The target is an MPN domain-containing protein from Novosphingobium arvoryzae.

Target sequence: MRWTEKKPDFMPADIEAGFRSMGFLECLYVLNKFRSKPVIVLQRSVIDDVNEHLEKRNVEMGGLLLGRVFQDEDCPSDFFVTVEKGVQSSTFSSTSVSLEMSADVWDAAREQGVEGQYVVGWYHSHPNLGAFFSGTDRHTQRSFFNHRHSIGLVIDPIRNERKFFMGPESEELPVEHIVQL

Starting binder, a nanobody numbered sequentially along its chain: QVQLVESGGGSVQAGGSLRLSCAASGNISIIRLMGWFRQGPGKEREGVASINTRSGYTYYTDSVKGRFTISQDNAKNTIYLQMNSLKPEDTAMYFCAGDRGWLGGPLSIEGYDYWGRGTQVTVSS

This is the structural model for those sequences.
């Protein structure tokens, strides 16, 4: 599958609806982090699932991230993104100009998504190379994960390193932008 | 729950050696990284060494490279810190820690969820 096939639409929800969908302590954690906008909210089950996937083989592997975007209507820079599910690709390869995932990962993302859930980003591994975005990764981000909220997550499962990037220009988000729930 | 129990601390002359052990028990299958941290008098806790228990990859803070070696015995669910050529500045309470989350780096405190009670290491000049 090529990256240009069937890219999902983006439909943000109101930021108050996002907070109303959380428990009280979860709201406090997200609000405390909101000074480091934007905020990425990760479900721990997603972290576990992604780690298990990327540890299966010592090669580059990857998939898509599903979740939701919540933003303030009057101040669109005030948003947080929930990451609620990882969708594994059965194949993952990189080239000098593009990255490819199997066609079925995009279909699986549509099938596994519930109402209000979208592809909010992607993840992949760099086994024993460190966590960084290559030129190919930055091209992929700019071309196919190009919403301001689009997450790029790179993990080195050998070195236990990870980095988060956001938006079409692959701006790195430090850990203070991340909430684990 | 995960429990971490350190042992092997003590007093030694500068230039000497000590070997710390940390036995892990409980729901240890969720741990991906184990490490040693230390806290000297009046100082903040700092990362010393860590090991990815699945890949065997290791990390060391610069001040201990070449002197300390972290290792593991997965049959005993135990990690070790062999400390050679000890210096007075290595004097600290040493803590074993385990990581299940994604926050922080391999020697960063915020990435570790589980902690032992610590074992004292004292290096006299």
């Amino acid at each position: 599958m090529r990256w240009t096939e069937k890219k999902p639409d983006f439909m943000p929800a109101d930021i108050e609806a996002g907070f109303r969908s959380m428990g009280f302590l979860e709201c406090l954690y997200v609000l405390n982090k909101f000074r480091s906008k934007p905020v990425i909210v990760l479900q721990r089950s997603v972290i576990d699932d992604v780690n298990e996937h990327l540890e299966k083989r010592n090669v580059e592997m990857g998939g898509l991230l599903l979740g939701r975007v919540f933003q303030d209507e009057d101040c669109p820079s005030d948003f947080f993104v929930t990451v609620e599910k990882g969708v594994q690709s059965s194949t993952f390869s990189s080239t000098s100009v593009s990255l490819e995932m199997s066609a079925d990962v995009w279909d699986a993302a549509r099938e596994q998504g519930v109402e209000g859930q979208y592809v909010v980003g992607w993840y992949h591994s760099h086994p024993n190379l460190g966590a960084f975005f290559s030129g190919t990764d930055r091209h992929t981000q700019r071309s196919f994960f190009n919403h301001r909220h689009s997450i790029g997550l790179v993990i080195d499962p050998i070195r236990n390193e990870r980095k988060f990037f956001m938006g079409p220009e692959s701006e790195e988000l430090p850990v203070e932008h991340i909430v684990q729930l | 729950q995960v429990q971490l129990v350190e042992s092997g601390g003590g007093s030694v002359q500068a230039g000497g050696s000590l070997r710390l052990s940390c036995a892990a028990s409980g729901n240890i299958s969720i741990i991906r990284l184990m490490g040693w941290f230390r806290q000297g008098p009046g100082k903040e806790r700092e990362g010393v060494a860590s090991i990815n228990t699945r890949s065997g990859y290791t990390y060391y803070t610069d001040s201990v490279k070449g002197r300390f070696t972290i290792s593991q015995d997965n049959a005993k669910n135990t990690i070790y810190l062999q400390m050679n050529s000890l210096k007075p500045e290595d004097t600290a309470m040493y803590f074993c820690a385990g990581d299940r989350g994604w926050l922080g780096g391999p020697l960063s405190i915020e990435g570790y969820d589980y902690w032992g009670r610590g074992t004292q290491v004292t290096v006299s000049s």

All structures here are computed, and every effect on binding is a prediction drawn from them, not a measurement.

The first round puts serine in place of Ile30, in the binder's CDR1, for a gain in predicted affinity. Ile30 has no steady contact, and the serine only grazes the target's Asp48. In CDR3, however, Arg100 now rests against the target's Arg44, and the binder's Asp113 forms a salt bridge with that same arginine, so the benefit may be indirect. This variant becomes the parent sequence, on which the next mutations are made.

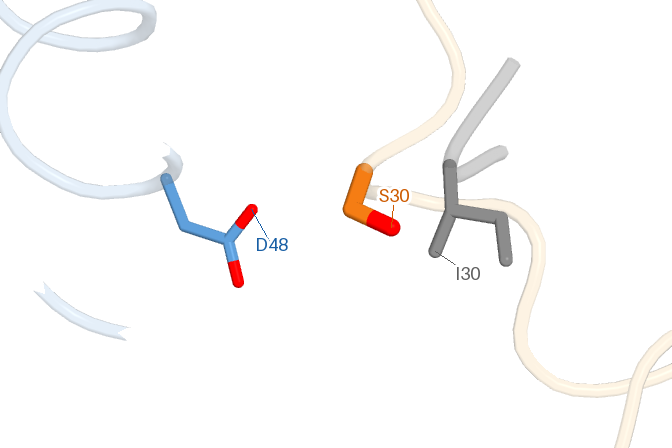
Serine in place of Ile30 near the target's Asp48, with the old side chain in gray, the new one in orange and target residues in blue. Throughout, dashed lines are the polar contacts of just the one model drawn; the text follows the consensus of the predictions, so the two can differ.

The next round combines tyrosine in place of Leu33, arginine in place of Trp102 and phenylalanine in place of Leu107. Relative to the parent sequence, the predicted interaction is far weaker, and no reliable complex emerges. In the parent, Trp102 of CDR3 lies against the target's Leu42, Ile47, Val50, Leu153, Ile155 and Phe164, a hydrophobic patch suited to a large ring. Leu33 touches the target's Asn160, while Leu107 has no steady partner. Losing the ring could be costly, but the mutations cannot be judged separately.

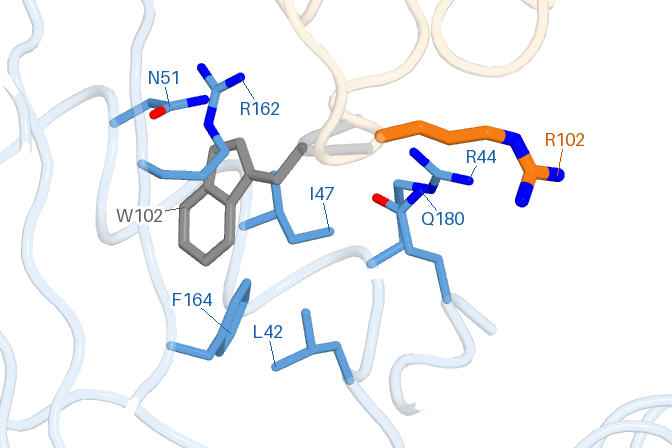
Arginine in place of Trp102, laid onto the earlier pose, with target residues including Leu42, Ile47 and Phe164.

If glycine is put in place of Arg32 in CDR1, predicted binding goes down. The arginine lies along the target's Asn51 and Glu55 and forms a salt bridge with the latter. Glycine keeps none of this, and the binder's Arg100 also loses its contact with Arg44. A long, positive side chain seems well matched to this acidic helix, and Arg32 stays.

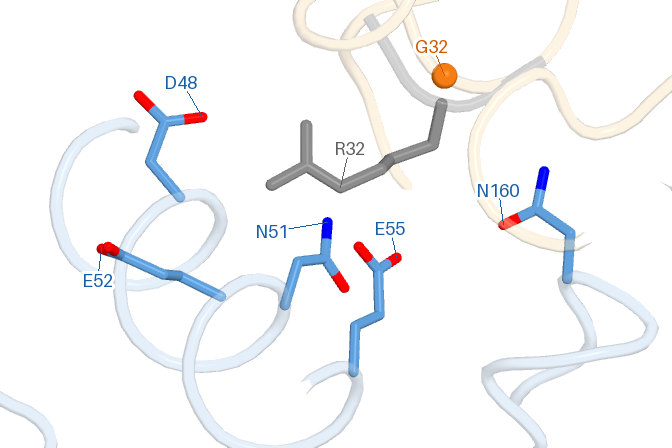
Glycine in place of Arg32, with the target's Asp48, Asn51, Glu52 and Glu55.

Tyrosine in place of Arg32, arginine in place of Trp102 and alanine in place of Leu103 together weaken predicted binding greatly. The variant has no dependable binding mode. It gives up the bridge to Glu55, the ring in the hydrophobic patch, and the leucine that covers the target's Val175, Ile178 and Gln180. Any of these losses might contribute, and the parent sequence is kept.

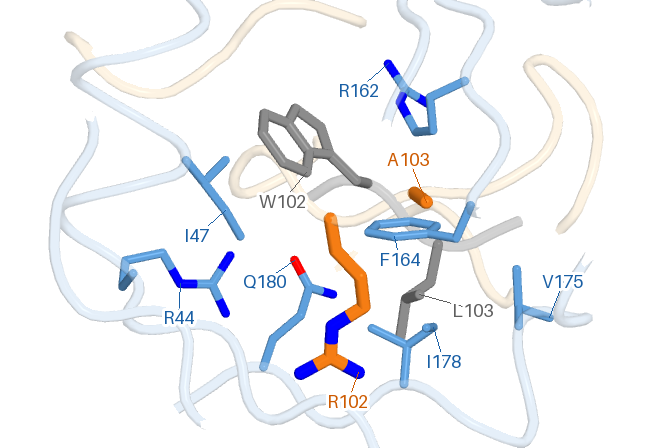
Arginine in place of Trp102 and alanine in place of Leu103, laid onto the earlier pose, with target residues including Ile47, Phe164, Val175 and Ile178.

With tryptophan in place of Arg100, the modelled binder appears to hold the target about as tightly as before. Both side chains lean on the target's Arg44. Tryptophan removes a close pairing of positive charges, yet brings no clear benefit, which suggests that this repulsion is not a major limitation. The mutation is not adopted.

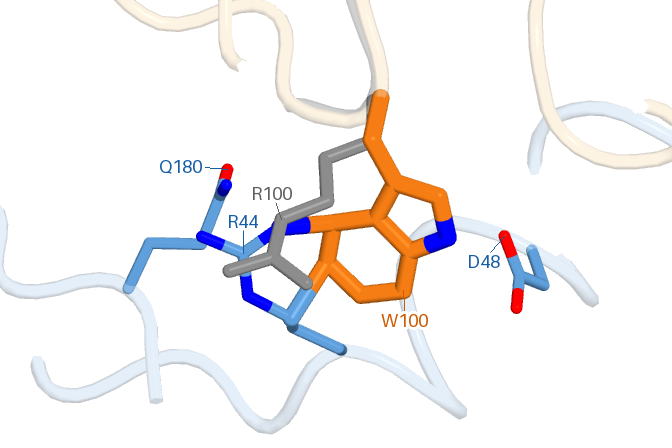
Tryptophan in place of Arg100, with the target's Arg44, Asp48 and Gln180.

Following leucine in place of Arg32, threonine in place of Leu33 and aspartate in place of Gly101, the target is expected to be bound less well than by the parent sequence. Leu32 still reaches the target's Asn51 but cannot pair with Glu55. Thr33 hydrogen-bonds to Asn160, and Asp101 only brushes Gln180. The missing salt bridge is a plausible cause, in line with the glycine result, though it is not isolated here.

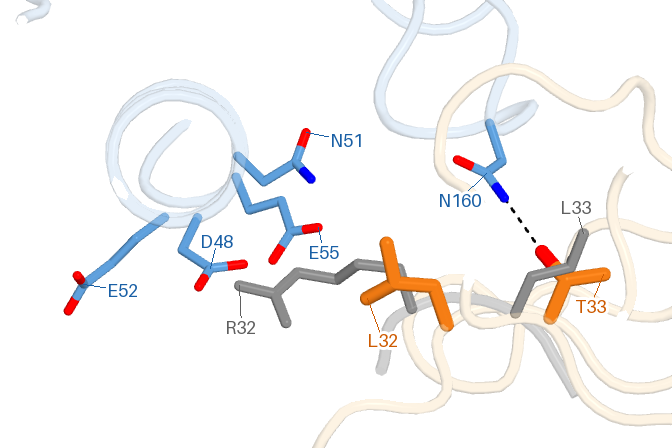
Leucine in place of Arg32 and threonine in place of Leu33, with target residues including Asn51, Glu55 and Asn160.

A variant with glutamate in place of Leu33, arginine in place of Trp102 and aspartate in place of Ser108 shows a large gain in predicted affinity. Glu33 hydrogen-bonds to the target's Asn160. Arg102 gives up much of the tryptophan's hydrophobic contact, lying instead along Arg44, Ile47 and Gln180 and forming a salt bridge with Asp48, which may offset the nearby charge of Arg44. Asp108 has no steady contact. Elsewhere in the binder, the Gly101 backbone gains hydrogen bonds to the target's Asn51 and Arg162, and Leu103 reaches Phe164, while Arg100 leaves Arg44 and Tyr59 loses its bond to the Arg159 backbone.

Arg102 was also present in two heavy losses, so its value apparently depends on the accompanying residues. All three mutations enter the parent sequence, with the credit undivided.

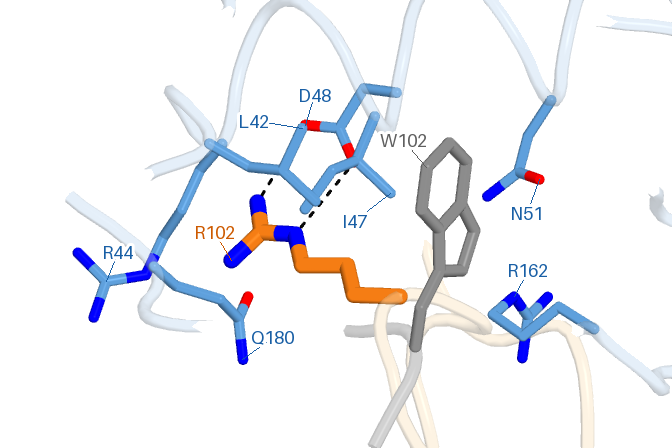
Arginine in place of Trp102, with target residues including Arg44, Ile47, Asp48 and Gln180.

Relative to this new parent sequence, tyrosine in place of Glu33, glutamate in place of Tyr59 and proline in place of Ile109 make the predicted interaction much weaker. The binder's placement becomes uncertain. Glu33 had bonded to the target's Asn160, and Tyr59 in CDR2 had rested on Arg159 and bonded to Glu161. Ile109 has no steady contact, but proline restricts the backbone and could reshape CDR3. The contacts do not single out a cause, and the set is dropped.

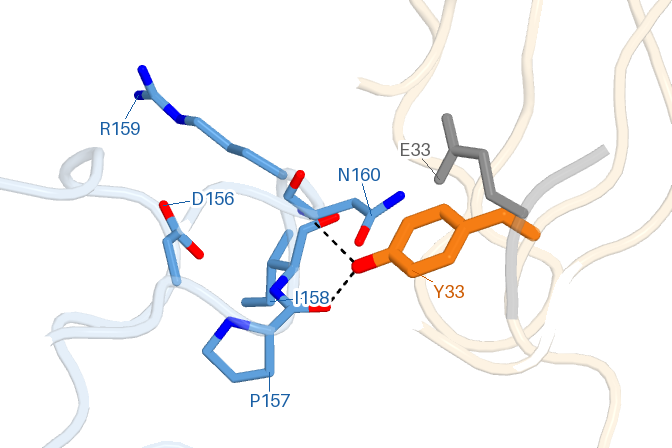
Tyrosine in place of Glu33, beside the target's Asp156 through Asn160.

If glutamate is put in place of the binder's Asn52, in CDR2, predicted binding falls sharply and no convincing complex forms. The asparagine hydrogen-bonds to the backbone of the target's Pro157 and Ile158. Its amide can donate hydrogens to backbone carbonyls, which the longer, negative glutamate cannot do. This lone mutation suggests that the fit to the target's loop is exacting, and Asn52 is retained.

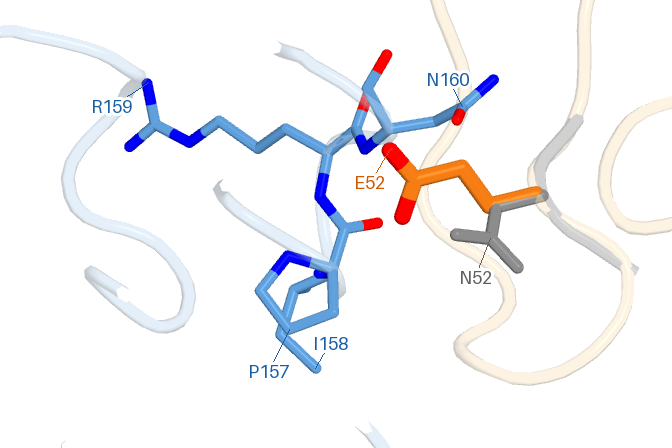
Glutamate in place of Asn52, laid onto the earlier pose, beside the target's Pro157 through Asn160.

Leucine in place of Tyr57, tryptophan in place of Tyr59 and isoleucine in place of Leu103 jointly weaken predicted binding by a wide margin. No trustworthy arrangement results. In the parent sequence, Tyr57 covers the target's Ile158 and Arg159, Tyr59 also meets Arg159, and Leu103 sits against Phe164, Ile178 and Gln180. The replacements all offer nonpolar surface, so shape may matter as well as hydrophobicity, though it is unclear at which position.

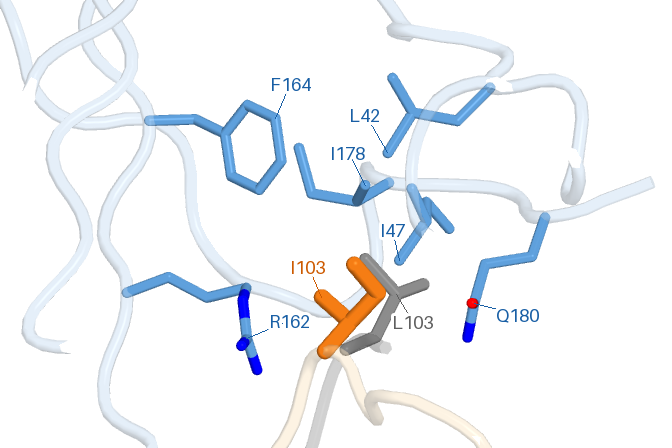
Isoleucine in place of Leu103, with target residues including Phe164, Ile178 and Gln180.

With aspartate in place of Asn52, serine in place of Arg100 and serine in place of Gly105, the binder is predicted to hold the target less tightly. It also docks differently. Asp52 loses the bonds to the loop backbone and merely skims the target's Ile47, and Ser100 has no steady partner. Ser105 hydrogen-bonds to the target's Tyr29 and the Ile178 backbone, and touches Glu176. These new contacts belong to a less favored arrangement, and the parent sequence stands.

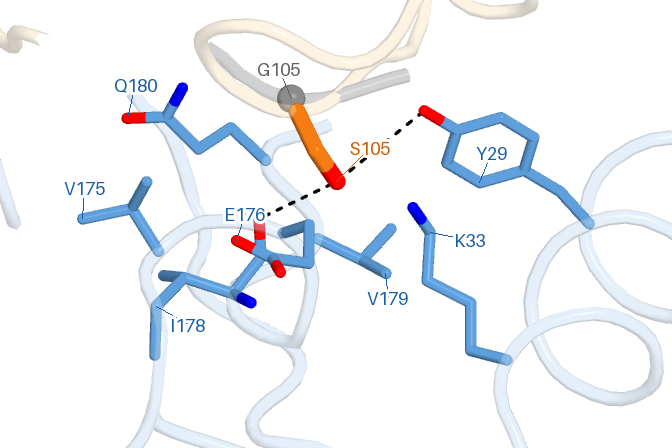
Serine in place of Gly105, with the old binder laid onto the new pose, near target residues including Tyr29, Glu176 and Ile178.

Following isoleucine in place of the binder's Ser55, asparagine in place of Tyr59 and glutamate in place of Arg102, the target is expected to be bound far less well. The complex cannot be modelled with confidence. Isoleucine lacks the hydroxyl with which serine bonds to the target's Ile158 backbone, and asparagine offers Arg159 no ring. Glu102 would put a negative charge where arginine pairs with Asp48, a likely but unproven source of the loss. None is kept.

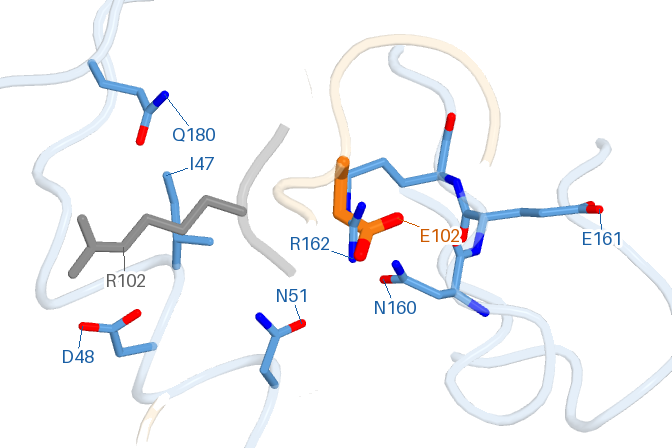
Glutamate in place of Arg102, laid onto the earlier pose, with target residues including Ile47, Asp48 and Arg162.

Lysine in place of Asn52, leucine in place of Arg102 and glutamine in place of Gly104 bring a large loss of predicted affinity. No credible docking is found. Lysine can donate hydrogen bonds but is probably too long to stand in for asparagine, and leucine cannot bridge to the target's Asp48. Gly104 bonds to Arg162 through its backbone, in a conformation that a side chain might disturb. The parent sequence is unchanged.

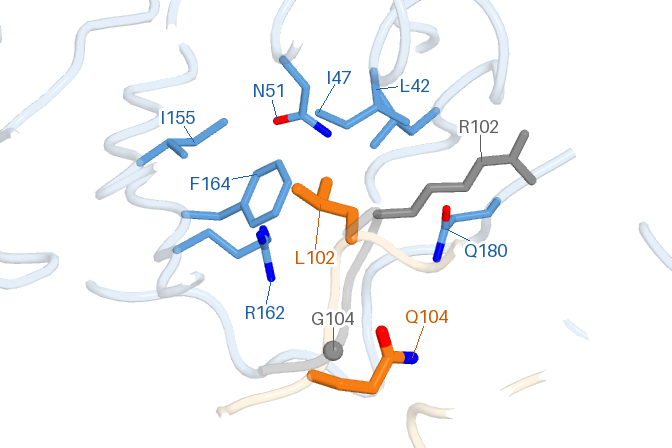
Leucine in place of Arg102 and glutamine in place of Gly104, with target residues including Ile47, Arg162 and Phe164.

Relative to the parent sequence, tyrosine in place of Arg32 alone makes the predicted interaction far weaker. The binder finds no well-defined position. Like glycine and leucine, tyrosine cannot form the salt bridge with the target's Glu55, and its rigid ring may also fit poorly beside Asn51. Arg32 remains.

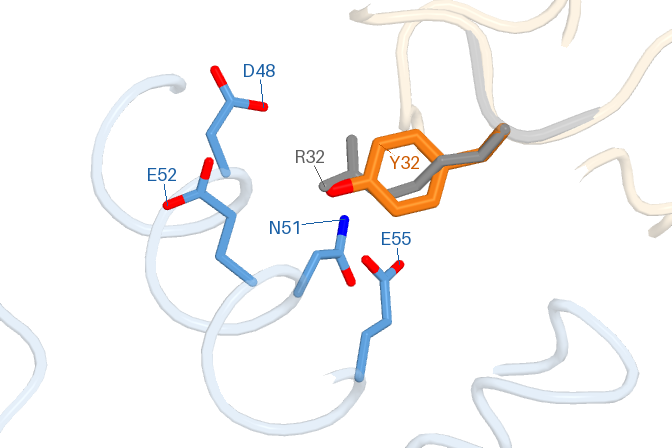
Tyrosine in place of Arg32, laid onto the earlier pose, with the target's Asp48, Asn51, Glu52 and Glu55.

If lysine is put in place of Glu33, histidine in place of Gly105 and tyrosine in place of Pro106, predicted binding drops steeply. All three original residues meet the target's Asn160: Glu33 through a hydrogen bond, Pro106 by close contact and Gly105 only lightly. A reversed charge and two added rings may overwhelm this small site, but the modelled complex is too uncertain to show it. The variant is set aside.

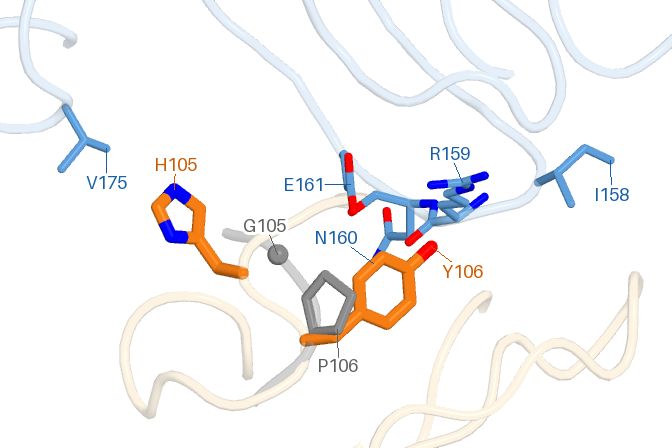
Tyrosine in place of Pro106 and histidine in place of Gly105, laid onto the earlier pose, with target residues including Arg159, Asn160 and Glu161.

Tyrosine in place of Arg32, asparagine in place of Arg100 and serine in place of Gly101 weaken predicted binding severely. The binding mode is unresolved. Arg100 had only a faint contact with the target's Asn51, whereas the Gly101 backbone bonded to Asn51 and Arg162. Because Tyr32 alone produces a loss of this kind, the round says little about the other mutations, and none is carried forward.

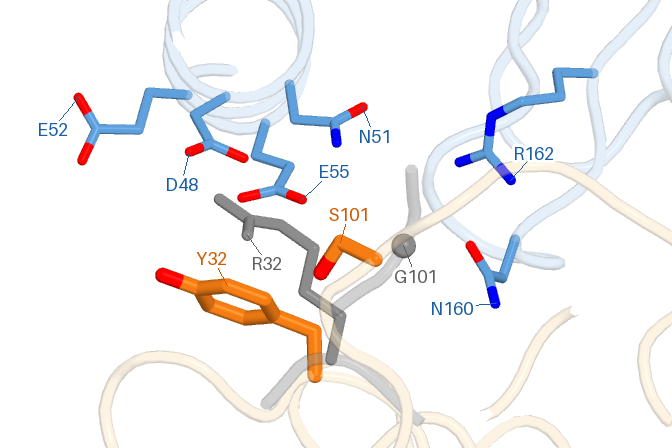
Tyrosine in place of Arg32 and serine in place of Gly101, laid onto the earlier pose, with target residues including Asn51, Glu55 and Arg162.

With tyrosine in place of Glu33, glutamate in place of Tyr59 and phenylalanine in place of Leu107, the modelled binder appears to hold the target more tightly. Tyr33 lies against the target's Pro157 and Asn160 and hydrogen-bonds to the Pro157 backbone, using both ring and hydroxyl. Other changes look unhelpful: Glu59 sits near the like-charged Glu161, Phe107 has no steady contact, the binder's Ser55 lets go of Ile158, and the Arg102 backbone loses its bond to Arg162.

The same Tyr33 and Glu59 fared very badly with Pro109 and without Phe107, so the proline may have been harmful, the phenylalanine helpful, or both. All three mutations are kept.

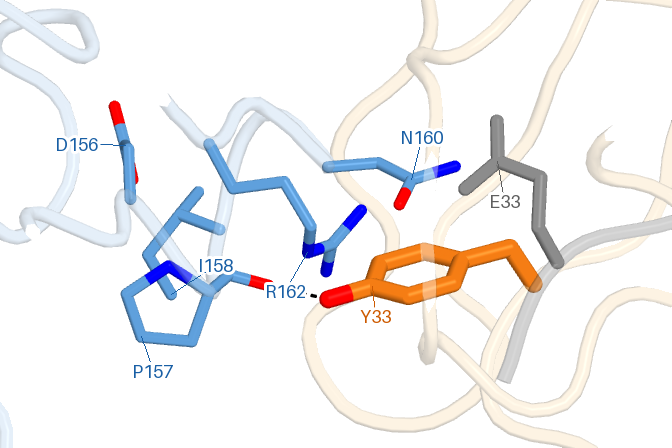
Tyrosine in place of Glu33, with target residues including Pro157, Ile158 and Asn160.

This variant is the best overall, with a confidently modelled interface and far better predicted binding than the starting nanobody. It carries Ser30, Tyr33, Glu59, Arg102, Phe107 and Asp108.

Final sequence: QVQLVESGGGSVQAGGSLRLSCAASGNISSIRYMGWFRQGPGKEREGVASINTRSGYTEYTDSVKGRFTISQDNAKNTIYLQMNSLKPEDTAMYFCAGDRGRLGGPFDIEGYDYWGRGTQVTVSS

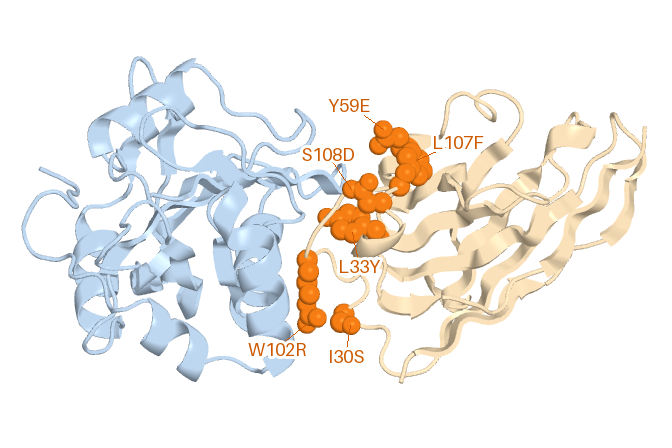
The whole final complex, with the target in pale blue, the binder in pale orange and the side chains that differ from the start as orange spheres.

Against the target's acidic helix, the predictions favor positive side chains: Arg32 and Arg54 paired with Glu55, and, in the right sequence context, Arg102 paired with Asp48. Along the target's loop from Pro157 to Asn160, they favor well-placed hydrogen bonds from Asn52, Tyr33 and Asp99, with close contact from Tyr57 and Pro106. The best design also keeps the hydrophobic Leu103 against the target's Phe164, Val175 and Ile178, and glycines at 101 and 104, whose backbones bond to Arg162.

The clearest things to avoid are replacing Arg32 with an uncharged residue and putting a charge at binder position 52. Negative charge at 102, bulk at 104 to 106 and proline at 109 are suspect, though seen only in combinations. Mutations at 33, 59 and 102 are best judged alongside their companions, since the same residue can appear in both a predicted gain and a heavy predicted loss.